Designing a minibinder against NrdR

The starting design is a 66-residue minibinder that lays three helices and a loop against a largely helical face of the transcriptional repressor NrdR from Leifsonia xyli subsp. xyli.

Target sequence: MFCPFCRHPDSRVIDSRTSDDGLSIRRRRQCPECGRRFSTTETASLSVIKRSGVVEPFSREKIVLGVRKACQGRPVTDSDLAVLAQKVEETIRSTGASQIEANDIGLAILPELRELDEVAYLRFASVYQAFDSLEDFESAIQQLRVEHRGEPADVQV

Starting binder: GYLRVENRILRAVIRLMDTSDPEERRALIREIRILLRRIKEIIRRFGFPYDFGGDNPEALDEFWFQ

In silico complex, binder last:
Amino acid sequence: MFCPFCRHPDSRVIDSRTSDDGLSIRRRRQCPECGRRFSTTETASLSVIKRSGVVEPFSREKIVLGVRKACQGRPVTDSDLAVLAQKVEETIRSTGASQIEANDIGLAILPELRELDEVAYLRFASVYQAFDSLEDFESAIQQLRVEHRGEPADVQV
Amino acid sequence: GYLRVENRILRAVIRLMDTSDPEERRALIREIRILLRRIKEIIRRFGFPYDFGGDNPEALDEFWFQ
């Protein structure tokens, strides 16, 4: 790996730490040529195939940005979004794939968002699945109502 | 923008599912039909859907909020 300061082609690892979510390794490196220290983060390769056919690295931050738009005006915190994005990444990486289509990321977001905020879920689903009829909205709302009947709060008197 | 129209659709659909008044039901169906046409126009104008690798976050803001 090139030194970012002097472009020496090698460096030694002087410390390694696994991230709190277990998905990456942070390493402290030292250049043998210039002696400067720097940090790197290593993650299993995962690329996203966009609808255009363009391929880019997976980005948890893009998930947060996209979902935040659907959460406008909702009681959803940045911490909630970070947890959601982590769960989505874990689900995608559990498949063992090195490439995934952008559509499959959207499908992985929907169940996590439904548990977090049902209005934000409806907004995201209506855009992502291109709702264009009354029946589409009725079906989605009815499905949410069936799930609410199974929660303890729904049966309180 | 899309958010305001969709919020009106959601409220109207929820009310439609909860009311048995025939006059209210007819009025809600008319409103929902108008709003669905508006949503289709918004989607057609801006293209669709959100691309998590998209290069233009300003277009996404315009879609949702303009």

Helices 1 and 2 cover the target's Leu134 and Phe137, the loop reaches its Ile105 and Phe124, and helix 3 meets its Lys69 and Val127. However believable, all structures and binding effects here are computed, not measured. Each mutant is made from and compared with the working design, the best so far.

1. Q: What does Asp55→Gln do in the loop? A: Predicted binding is weaker. Asp55 only grazes target Lys50, and the mutant cannot be placed reliably, so contacts offer little explanation.

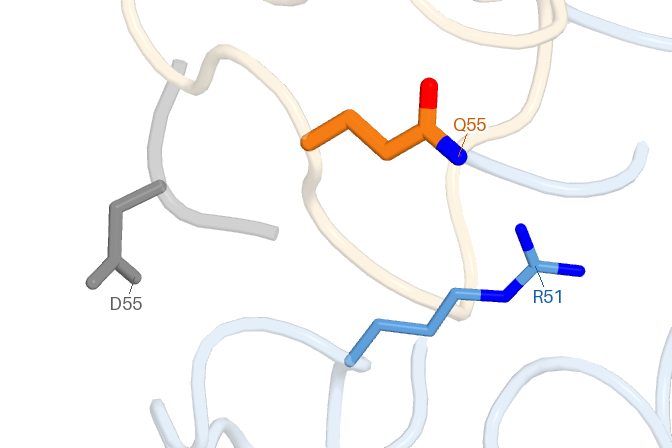
Asp55→Gln near target Arg51, with the old binder overlaid on the new pose (old side chain gray, new orange, target blue). Each close-up shows one of several predicted models, with close polar atoms joined by dashes; the text counts only contacts that most of the models share.

2. Q: How does Tyr50→Gln/Leu60→Tyr fare? A: The predicted effect is negative. Beforehand, loop residue Tyr50 has no steady partner, while Leu60 in helix 3 rests on target Lys69. The mutant's pose is uncertain, and neither substitution can be singled out.

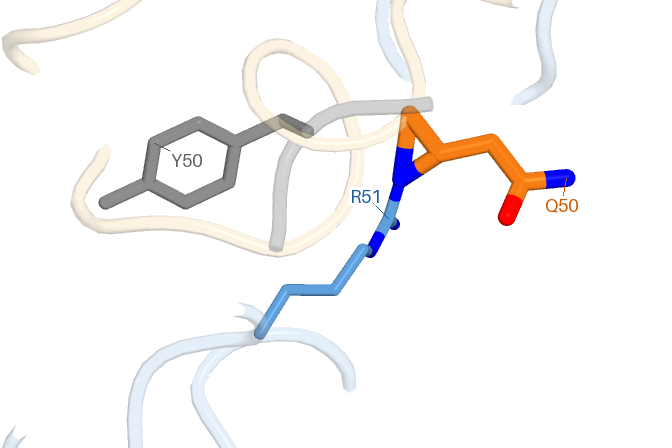
Tyr50→Gln near target Arg51, with the old binder overlaid on the new pose.

3. Q: What follows from Ile9→Val in helix 1? A: A predicted loss. Ile9 touches target Phe137, which the shorter valine may cover less well, though no dependable pose confirms this.

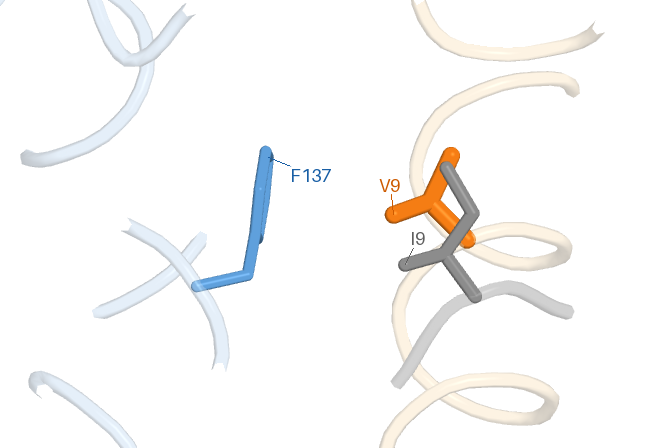
Ile9→Val beside target Phe137.

4. Q: What about Asn7→Glu in helix 1? A: Predicted binding is stronger, and Glu7 joins the working design. A hydrogen bond to target Arg123 gives way to contact with target Val157. That exchange hardly explains the gain, but a negative charge near the arginine may help.

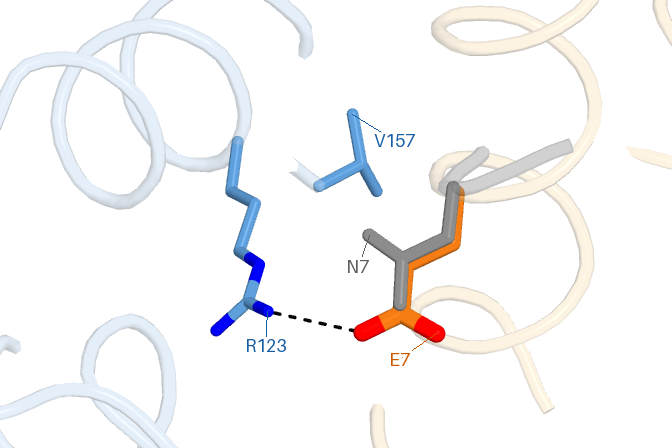
Asn7→Glu with target Arg123 and Val157.

5. Q: How does helix 3 take Phe65→Tyr? A: With a predicted loss. Phe65 lies against target Lys69 and Gln72, whereas tyrosine only hydrogen-bonds to that lysine. The binder's Leu60 and Trp64 also lose contacts, suggesting that the bond does not repay the disturbed packing.

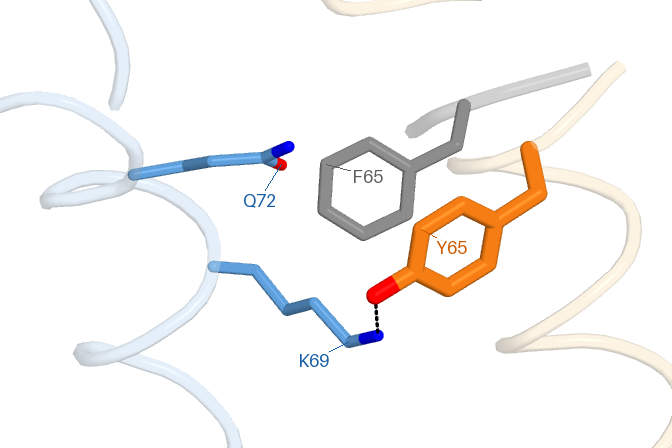
Phe65→Tyr with target Lys69 and Gln72.

6. Q: What comes of Glu7→Asn/Phe52→Trp? A: The predicted effect is probably negative. Asn7 regains its hydrogen bond to target Arg123. In the loop, the new ring leaves the target's Ile63, Ile105, Gly106 and Ile109 for its Gly66 and Phe124. Either substitution could be responsible.

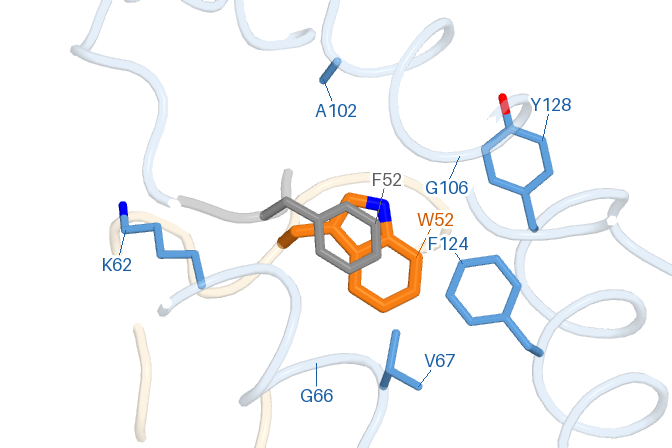
Phe52→Trp among target residues including Gly66, Gly106 and Phe124.

7. Q: What does Leu3→Gln/Glu6→Gln do in helix 1? A: It weakens predicted binding. Gln3 hydrogen-bonds to the backbone of target Gln72 but loses leucine's contact with target Arg123, while Gln6 adds a bond to target Ser126. The pose shifts, and lost packing or charge may outweigh the new bonds.

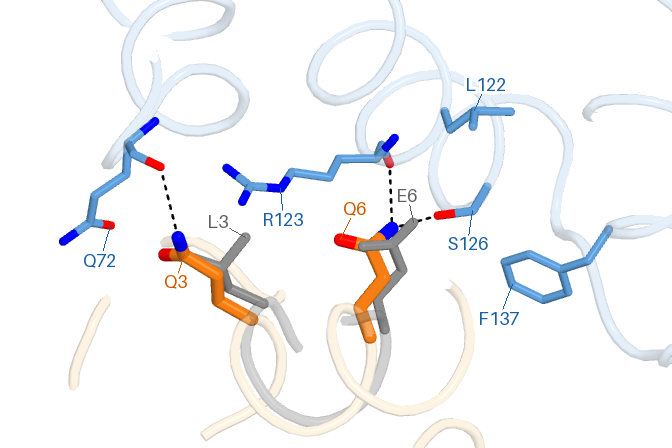
Leu3→Gln/Glu6→Gln with target residues including Gln72, Arg123 and Ser126.

8. Q: And Lys40→Asn in helix 2? A: The predicted loss is large. Lys40 touches target Asp132, and the mutant has no reliable pose. A short, neutral side chain presumably suits this acidic neighbour poorly.

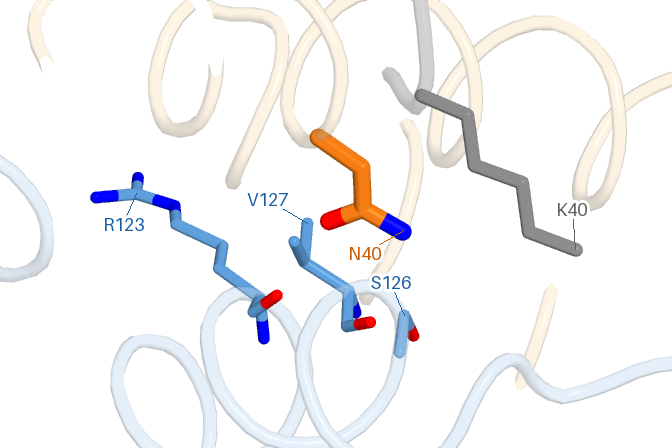
Lys40→Asn near target Arg123, Ser126 and Val127, with the old binder overlaid on the new pose.

9. Q: How does Val13→Leu/Trp64→Gln fare? A: Predicted binding is far weaker. Val13 in helix 1 nestles among target Leu134, Phe137, Glu138 and Ile141, while Trp64 in helix 3 spans target Lys69 and Val127. No trustworthy pose emerges; crowding at the first site or losing the ring at the second could be why.

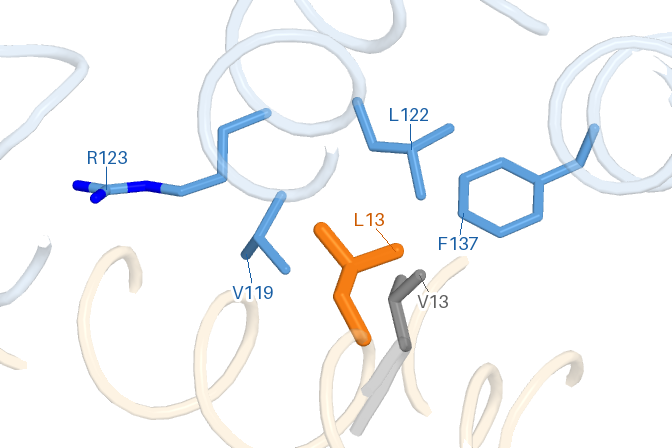
Val13→Leu near target Val119, Leu122, Arg123 and Phe137, with the old binder overlaid on the new pose.

10. Q: What about Ile9→Asn/Gly53→Tyr? A: Predicted binding is about unchanged, and the working design stays. Asn9 nearly loses touch with target Phe137. As the pose shifts, loop residue Tyr53 reaches target Val48, Lys50, Glu56, Lys62 and Ile105, where glycine had no steady partner. A loss and a gain may cancel.

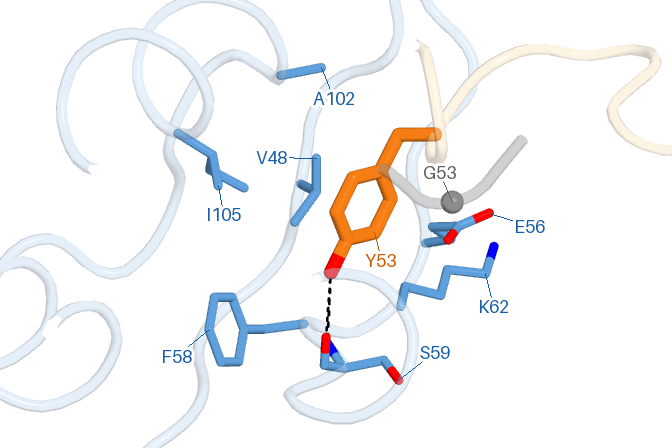
Gly53→Tyr among target residues including Val48, Glu56, Lys62 and Ile105.

11. Q: What follows from Ile39→Lys/Pro57→Glu? A: A predicted gain, and both are carried forward. Unlike isoleucine, Lys39 in helix 2 engages the target, hydrogen-bonding to its Ser126 and touching its Val127. Position 57 in helix 3 has no steady contact before or after. Lysine's reach is a plausible cause, but the pair does not isolate it.

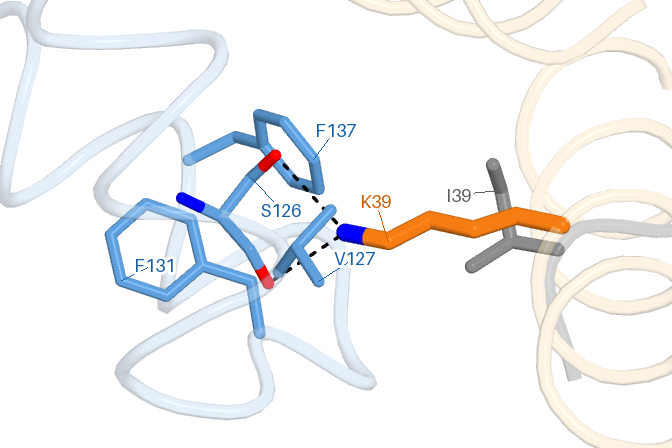
Ile39→Lys with target Ser126, Val127, Phe131 and Phe137.

12. Q: What does Val13→Pro/Trp64→Gln do? A: The predicted effect is strongly negative, with no dependable pose. Val13 had filled the patch around target Phe137, and Trp64 had touched target Lys69 and Ala70. Proline may disrupt helix 1, but Gln64, shared with mutant 9, could explain both losses.

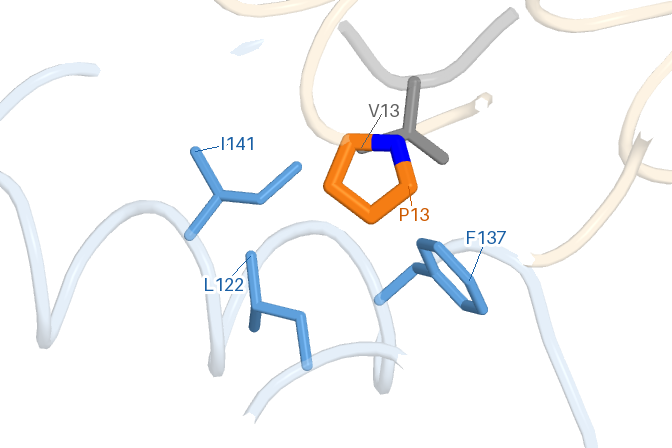
Val13→Pro near target Leu122, Phe137 and Ile141, with the old binder overlaid on the new pose.

13. Q: How does Phe52→Trp fare alone? A: Predicted binding is stronger, and Trp52 is kept. The ring retains target Ile63, Ile105, Ile109 and Phe124, and trades the target's Lys62 for its Ala102, Gly106 and Tyr128, apparently filling this hydrophobic pocket better. Mutant 6's probable loss may therefore reflect Asn7 or the different surrounding sequence.

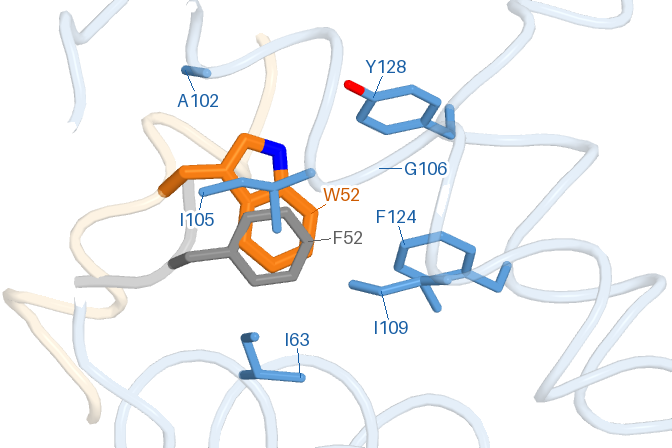
Phe52→Trp among target residues including Ile63, Ile105, Phe124 and Tyr128.

14. Q: What about Arg11→Phe in helix 1? A: It gives a predicted loss. Arg11 just brushes target Val157, and phenylalanine finds no steady partner. The cost may be indirect, since a salt bridge that the binder's Glu7 now makes with target Arg123 disappears.

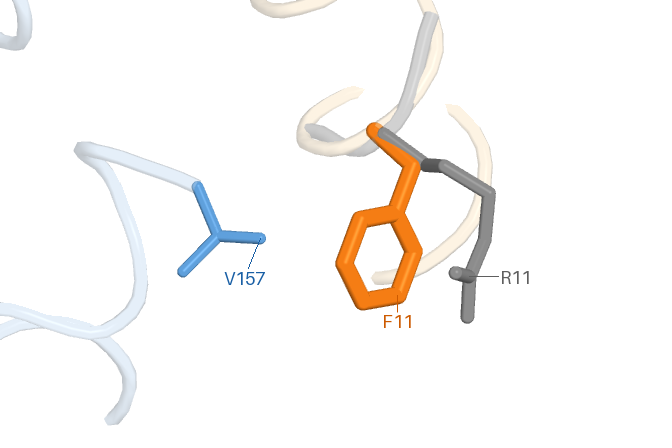
Arg11→Phe near target Val157.

15. Q: How does helix 3 take Phe63→Met? A: Predicted binding is much weaker. Phe63 rests against target Val127, a contact methionine fails to hold, and the binder's Tyr2, Leu3 and Glu6 also lose contacts. The rigid ring may brace the wider interface.

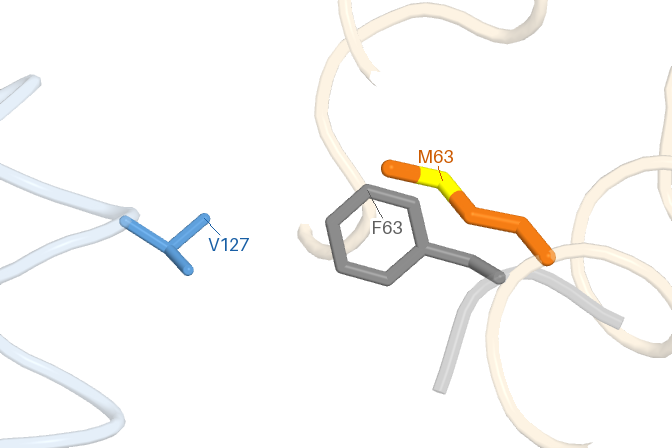
Phe63→Met beside target Val127.

16. Q: What comes of Glu6→Met/Lys40→Arg? A: The predicted effect is positive, and both enter the working design. Met6 stays against target Arg123 and Phe137, replacing a hydrogen bond to target Ser126 with packing. Where Lys40 by now only skims target Asp132, Arg40 forms a salt bridge and a hydrogen bond to its backbone. Either or both may help.

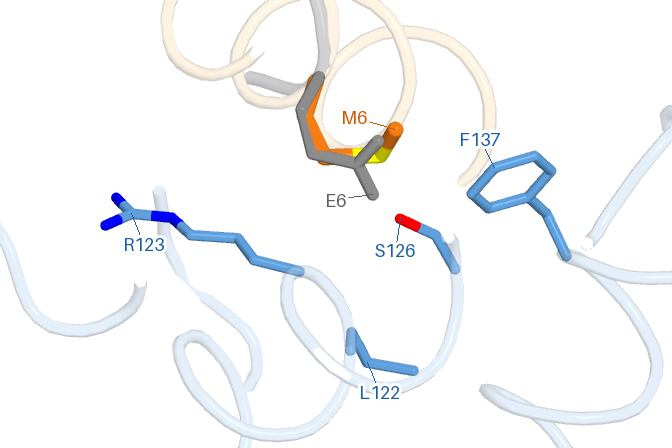
Glu6→Met with target Leu122, Arg123, Ser126 and Phe137.

17. Q: What does Asp51→Glu do in the loop? A: It brings a large predicted loss. The longer side chain reaches target Arg51 but gives up the salt bridge to target Lys50, and the binder's Arg40 loses its bonds to target Asp132. Placement of the charge seems to matter.

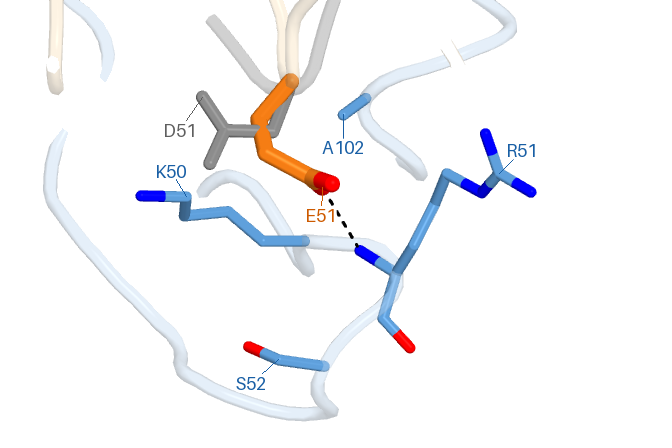
Asp51→Glu with target Lys50, Arg51, Ser52 and Ala102.

The best design is mutant 16, carrying Glu6→Met/Asn7→Glu/Ile39→Lys/Lys40→Arg/Phe52→Trp/Pro57→Glu. Its predicted binding is far stronger than the starting design's, and its interface is modelled with confidence.

Final binder: GYLRVMERILRAVIRLMDTSDPEERRALIREIRILLRRKREIIRRFGFPYDWGGDNEEALDEFWFQ

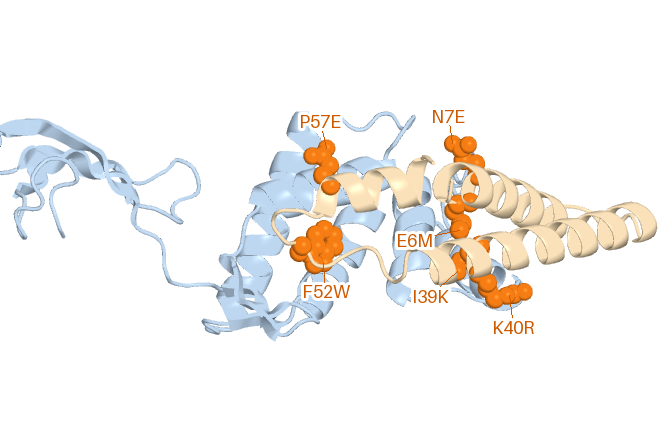
The final complex, with the target pale blue, the binder pale orange and substituted side chains as orange spheres.

For this target, the predictions favor aromatic binder residues: Trp52 in the pocket around target Ile105 and Phe124, Phe63 against target Val127, and Phe65 against target Lys69. Hydrophobic Met6, Ile9, Leu10 and Val13 on the binder cover target Phe137. Its Val13 and Trp64 both seem worth keeping, though they are only tested together.

Around that core, the predictions favor well-placed charges: Glu7 by target Arg123, the short Asp51 by target Lys50, and a long basic side chain at position 40 by target Asp132. The binder's Lys39 and Glu57, favored as a pair, end up against target Ser126 and Lys69 respectively. The predictions discourage removing interface rings, neutralizing the binder's Lys40 or Asp55, trading packing for hydrogen bonds, and assuming that a conservative substitution is harmless.